Student: Which surface does this nanobody cover on its target, the ascorbate-specific PTS system EIIA component from Bacillota?

Tutor: A patch of helices and neighbouring loops, with hydrophobic side chains among polar and charged ones. Every structure and binding outcome here is computed, and none is measured.

Student: The target sequence is: MIKKEHIKTIESVGSWEEAIWIASEPLLQDQSITEQYVQKMISNVREMGPYIVISNDIAIPHARPEDGVLKTAVALLKLKDRVVFSPEKSVNTILVLAGSSNGSHINILRDISMILSNKENYQKLIDADDVNVLYTILNGKEV

The starting nanobody is: QVQLQESGGGLVQAGGSLRLSCAASGNPYSFDWMGWYRQAPGKEREFVAAILRNGITNYADSVKGRFTISRDNAKNTVYLQMNSLKPEDTAVYYCASILLHYWGQGTQVTVSS

Tutor: Numbering runs sequentially along each chain, without an antibody scheme. Each trial makes substitutions in the incumbent, the best binder so far, and is compared with it.

Student: Does p.Ile98Leu + p.Leu99Ile weaken or strengthen the association?

Tutor: It is predicted to strengthen it, and becomes the incumbent. In CDR3, residue 98 still touches the target's Tyr51 and hydrogen-bonds through its backbone to His62. Residue 99 still meets the target's His62, Leu97, His105, Ile106 and Leu109. Unchanged partners leave the gain unexplained, though shifted branching may improve the fit.

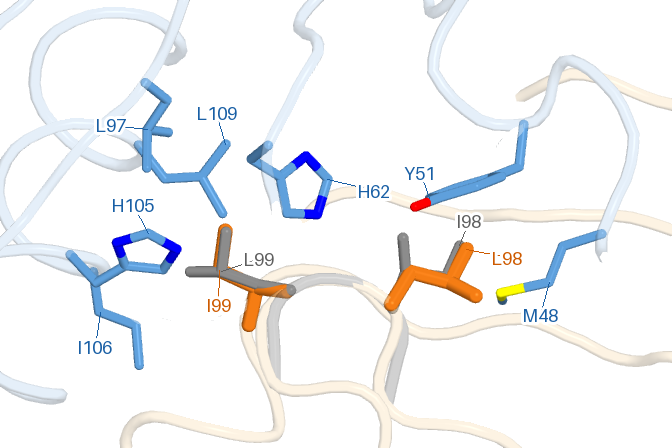
p.Leu99Ile and p.Ile98Leu near the target's Tyr51, His62 and Leu109, with old side chains gray, new ones orange and target residues blue. These views use one predicted model apiece and draw its polar contacts as dashes; the discussion ignores those that don't recur across predictions.

Student: Does p.Tyr29Phe + p.Leu100Met make it bind better?

Tutor: No, predicted binding stays about the same, so the incumbent stands. Without its hydroxyl, CDR1 residue 29 trades the target's Arg110 for Gly103, keeping Ile106. Met100 keeps leucine's contacts and adds the target's His105, with no evident net benefit.

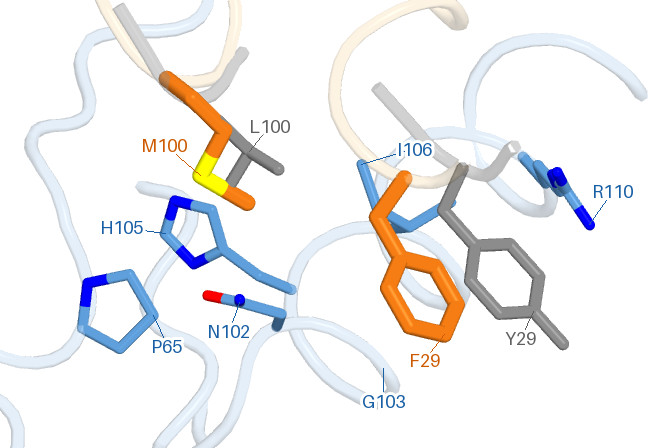
p.Leu100Met and p.Tyr29Phe with the target's Asn102, His105 and Ile106.

Student: Is p.Tyr29Phe + p.Phe31Ile better, worse or a tie?

Tutor: Better, by prediction, and both substitutions carry forward. The contacts don't show why: Phe29 leaves the target's Arg110 and only grazes Ile106, while residue 31 has no steady partner before or after. An effect on CDR1's own shape is possible.

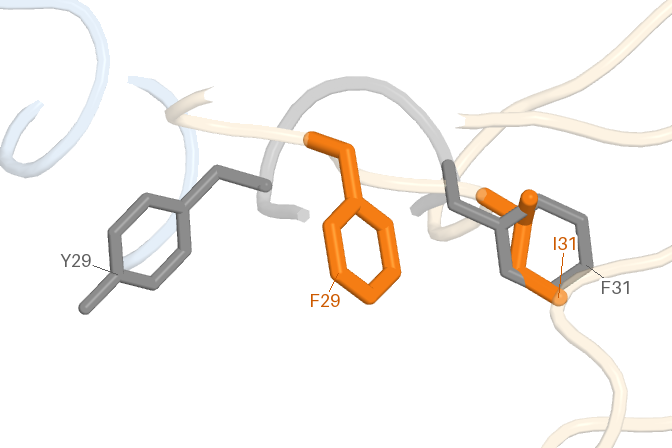
p.Tyr29Phe and p.Phe31Ile, with the old binder laid onto the new pose and no target residue close enough to draw.

Student: How does p.Ser30Gln + p.Asn54Ile + p.Leu98Ile + p.Ile99Thr change binding?

Tutor: It erodes predicted binding severely and is dropped. Gln30 loses serine's contact with the target's Ile106, and Ile54 cannot make asparagine's hydrogen bond to the target's Ser113 backbone. Ile98 keeps its partners, but the smaller, polar Thr99 loses the target's His62 and Leu97. The binder's Asp32 also loses its salt bridge to Arg110. Several causes are plausible.

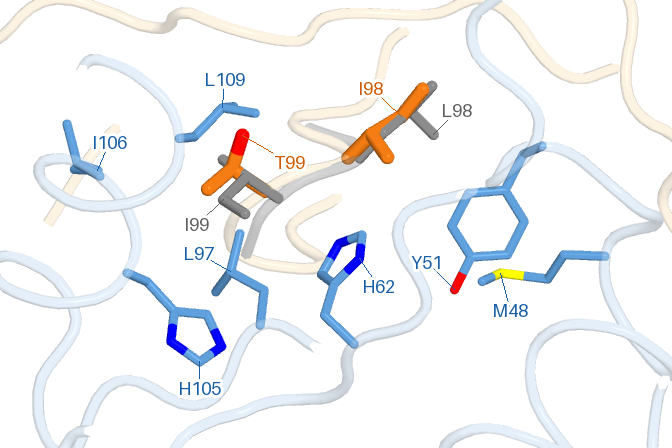
p.Ile99Thr and p.Leu98Ile with the target's Tyr51, His62 and Leu97.

Student: Does p.Leu98Met + p.Tyr102Asp strengthen or weaken the association?

Tutor: It weakens it in the model, so the incumbent stays. Met98 keeps leucine's partners, and the binder's residue 102 goes from brushing the target's Asn102 to no steady contact. Such small differences don't explain the decline.

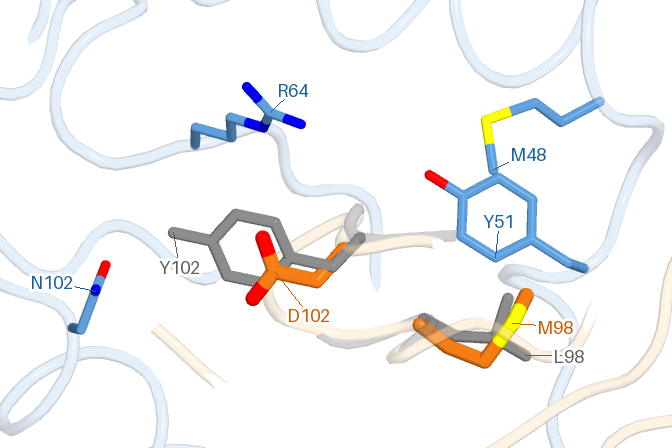
p.Leu98Met and p.Tyr102Asp with the target's Tyr51, Arg64 and Asn102.

Student: Does p.Leu52Ile + p.Arg53Ile + p.Asn54Met + p.Ile99Leu improve binding?

Tutor: Yes, predicted binding goes up, making this the incumbent. In CDR2, Arg53 sat near the target's Arg110, positive against positive; Ile53 rests against it instead, plausibly relieving repulsion. Met54 gives up the hydrogen bond to the target's Ser113 but lies against that residue and Leu116. Ile52 keeps the target's Ile54 and loses Leu109, while the restored Leu99 trades the target's His62 for Ile106. No single substitution can take the credit.

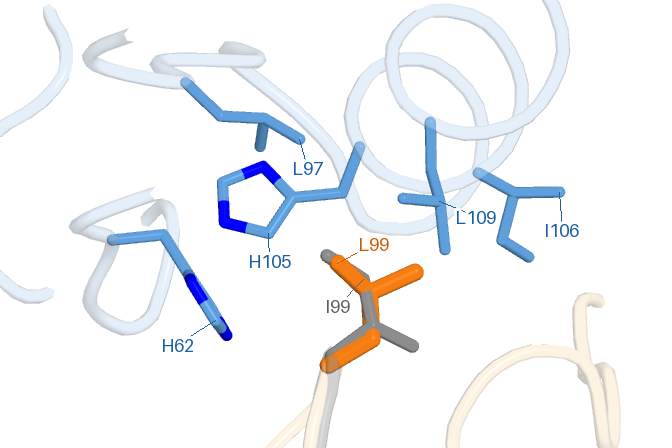
p.Ile99Leu with the target's His62, Leu97, Ile106 and Leu109.

Student: Better, worse or tie for p.Trp33Leu + p.Ile53Trp?

Tutor: Much worse by prediction, and rejected. The binder's Trp33 had spread across the target's Tyr51, Ile52, Ile54, Ile60, His62 and Leu109. Leucine may be too small for that surface, or tryptophan too bulky beside the target's Arg110, but no reliable pose emerges to check.

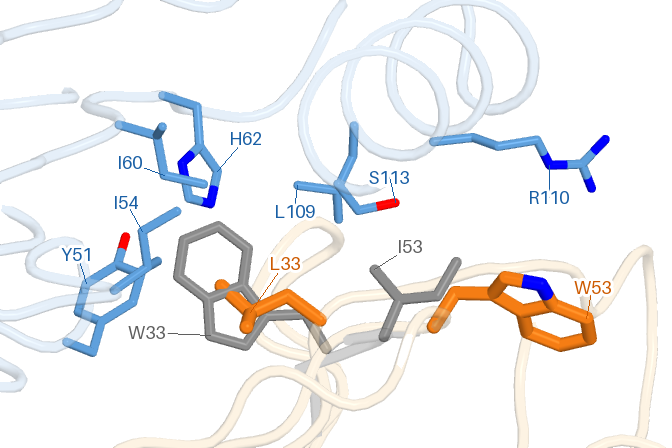
p.Trp33Leu and p.Ile53Trp with the target's Ile54, His62 and Arg110.

Student: What does p.Trp33Phe + p.Leu100Tyr do to binding?

Tutor: It sharply erodes modelled binding and is discarded. Phe33 keeps the target's Ile54, Ile60 and Leu109 but loses Tyr51, Ile52 and His62, suggesting that a single ring covers too little. Tyr100 exchanges the target's His105 for Ile106, and the binder's Asp32 loses its salt bridge, so the cause may be shared.

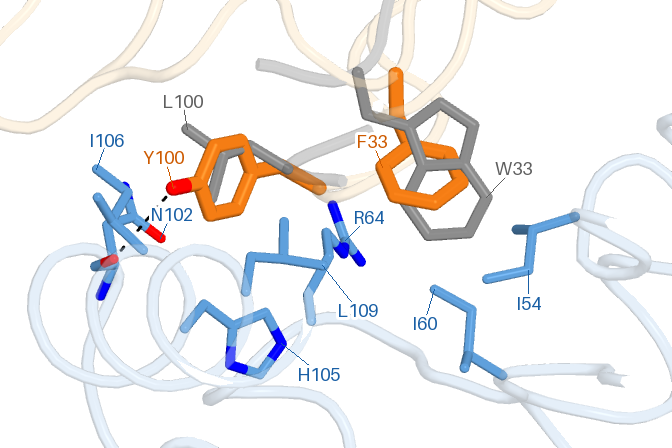
p.Trp33Phe and p.Leu100Tyr with the target's Ile54, Ile60 and Asn102.

Student: Does p.Phe29His + p.Leu99Phe weaken or strengthen the association?

Tutor: It is expected to weaken it greatly, leaving the incumbent in place. His29 settles against the target's Ile106, but Phe99 loses the target's Leu97, Ile106 and Leu109, touching only His62 and His105. A rigid ring may fit poorly where leucine nestled.

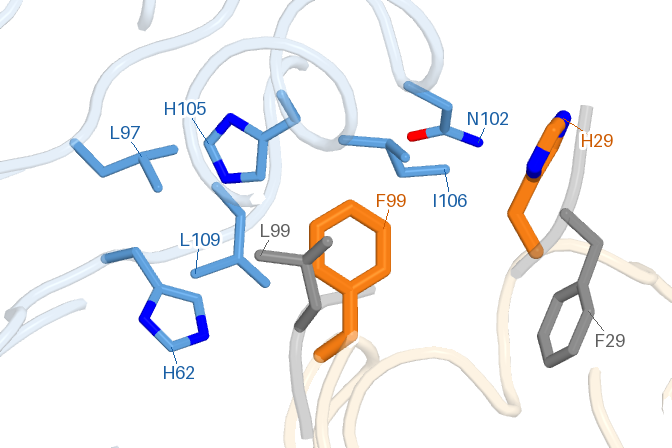
p.Leu99Phe and p.Phe29His with the target's Leu97, His105 and Ile106.

Student: Does p.Asp32Tyr + p.Ile52Val + p.Leu99Thr + p.Leu100Asn bind better?

Tutor: No, it is predicted to bind far worse and is set aside. Tyr32 swaps the salt bridge for contact with the target's Ile106. The shorter Val52 loses the target's Ile54, and Thr99 retains only Leu109. Asn100 gains a hydrogen bond to the target's Asn102 but loses His105, apparently poor compensation for the missing charge pair and hydrophobic contact.

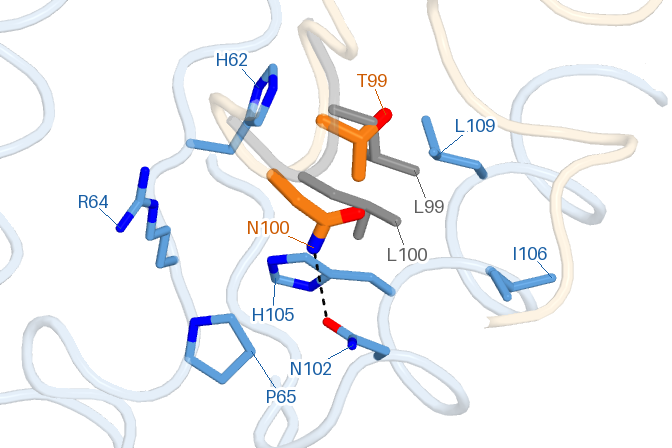
p.Leu99Thr and p.Leu100Asn with the target's Asn102, His105 and Leu109.

Student: How would you tag p.Asp32Phe + p.His101Phe: better, worse or tie?

Tutor: Worse, by a wide computed margin, so neither is kept. Phe32 touches the target's Ile106 but cannot pair with Arg110. Phe101 adds the target's Met48, His62 and Ala63 to its neighbours, yet loses histidine's hydrogen bond to Tyr51. Broader contact seemingly cannot replace these polar interactions.

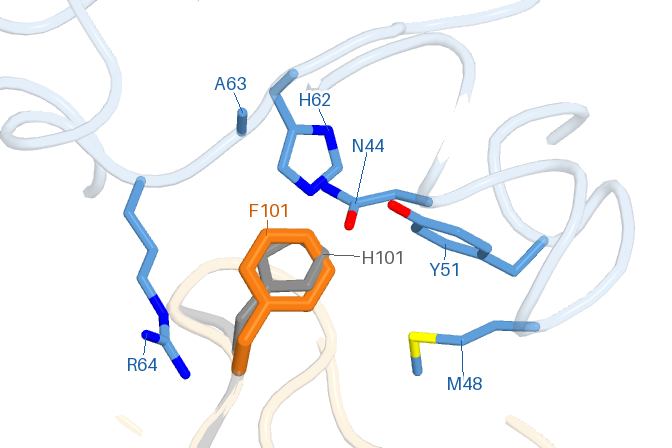
p.His101Phe with the target's Asn44, Met48, Tyr51 and Arg64.

Student: How does p.Leu98Ile + p.Leu100Tyr affect binding?

Tutor: Predicted binding falls steeply, and the incumbent holds. Ile98 keeps its partners; Tyr100 gains a backbone hydrogen bond to the target's Arg64 but loses His105. Elsewhere, the binder's Met54 and Leu99 leave the target's Leu116 and Leu97, respectively, while its Asn58 gains hydrogen bonds. The binder may sit differently, but the contacts hardly explain so large a drop.

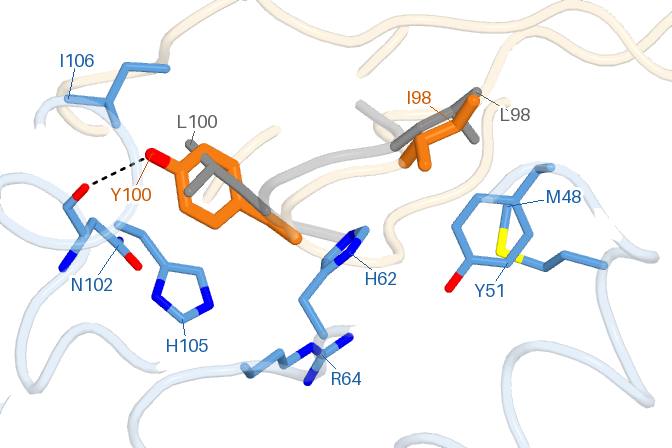
p.Leu100Tyr and p.Leu98Ile with the target's Tyr51, Arg64 and His105.

Student: Is the association stronger or weaker with p.Asp32Gly + p.Ile56Tyr?

Tutor: Far weaker in the prediction, so this is dropped. Residue 56, which only skimmed the target's Ile54, now hydrogen-bonds to the Leu116 backbone. Gly32, however, has no side chain to offer the target's Arg110 and may loosen CDR1. Losing the salt bridge is again a suspect.

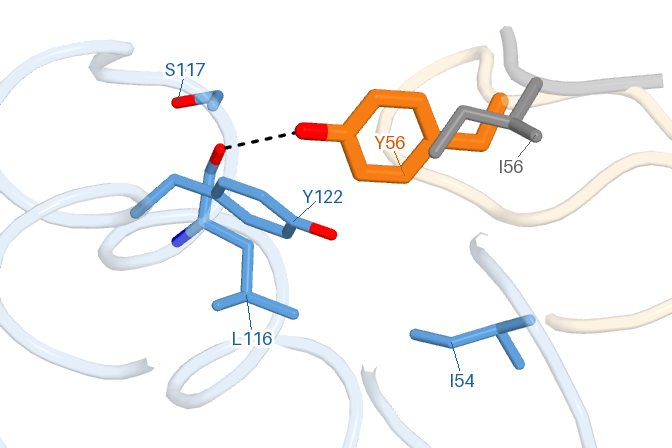
p.Ile56Tyr with the target's Ile54, Leu116 and Ser117.

Student: Does p.Pro28Lys + p.Ser30Arg + p.Leu99Phe + p.Tyr102Asp help binding?

Tutor: No, predicted binding is much worse, and none carries forward. The binder's Pro28 and Tyr102 had met the target's Asn102, Ser30 had touched Ile106, and Leu99 had filled the hydrophobic patch beside it. New charges and a bulky ring could disturb all this, but the pose is too uncertain to say.

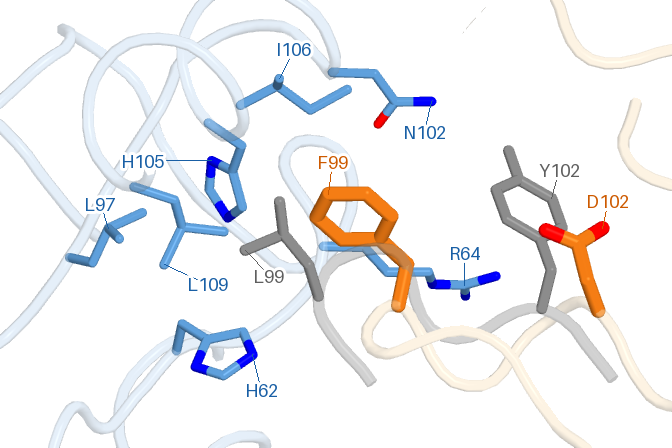
p.Leu99Phe and p.Tyr102Asp with the target's Leu97, Asn102 and Leu109.

Student: Is p.Leu98Trp + p.Leu100Trp better, worse or tied?

Tutor: Far worse, as modelled, and not adopted. Trp98 keeps leucine's partners, and Trp100 adds the target's Ile106 and a backbone hydrogen bond to Arg64. Meanwhile, the binder's Pro28 and Ser30 lose their contacts and Asp32 loses its salt bridge. The large rings may displace CDR1.

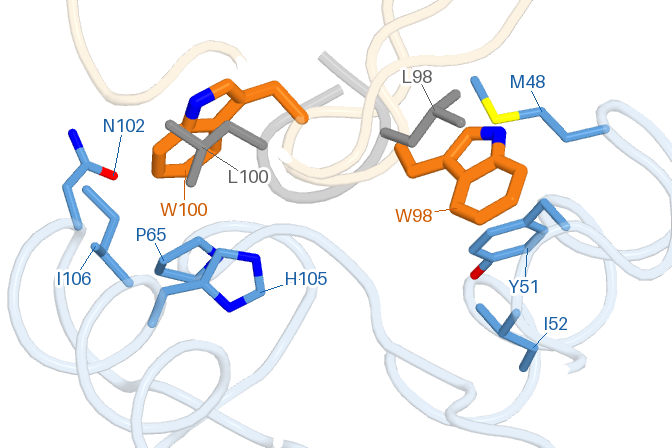
p.Leu100Trp and p.Leu98Trp with the target's Tyr51, Asn102 and Ile106.

Student: Which design comes out best overall?

Tutor: The incumbent from the sixth trial, predicted to bind far better than the start, with a confidently modelled interface. It carries p.Tyr29Phe + p.Phe31Ile + p.Leu52Ile + p.Arg53Ile + p.Asn54Met + p.Ile98Leu.

Its sequence is: QVQLQESGGGLVQAGGSLRLSCAASGNPFSIDWMGWYRQAPGKEREFVAAIIIMGITNYADSVKGRFTISRDNAKNTVYLQMNSLKPEDTAVYYCASLLLHYWGQGTQVTVSS

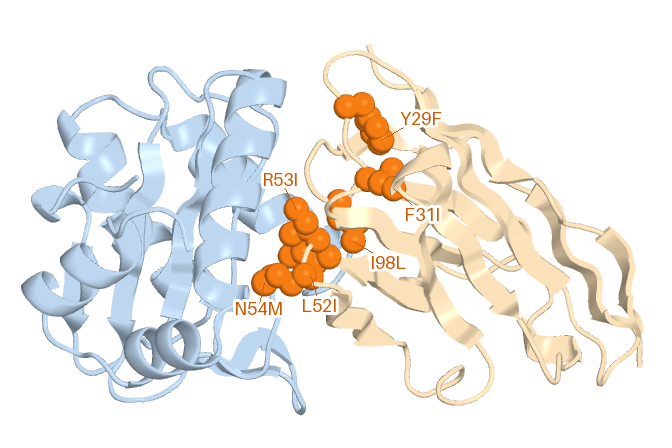
The whole final complex, with the target pale blue, the binder pale orange and side chains that differ from the start as orange spheres.

Student: So what does this target want from a binder?

Tutor: Every trial combines substitutions, so individual preferences are inferences. The predictions favor tryptophan at binder position 33, spanning the target's surface from Tyr51 to Leu109, and leucine or isoleucine at 99, against Leu97, His105 and Leu109. Leucine suits 98, beside the target's Tyr51, and 100, beside Asn102 and His105, where methionine also appears tolerable.

Around that core, they favor the binder's Asp32 paired with Arg110, its His101 hydrogen-bonded to Tyr51, and uncharged, hydrophobic side chains at 52 to 54. They argue against shrinking Trp33, removing Asp32's charge, placing a positive charge beside the target's Arg110, putting threonine at 99, or crowding positions 98 to 100 with aromatic rings.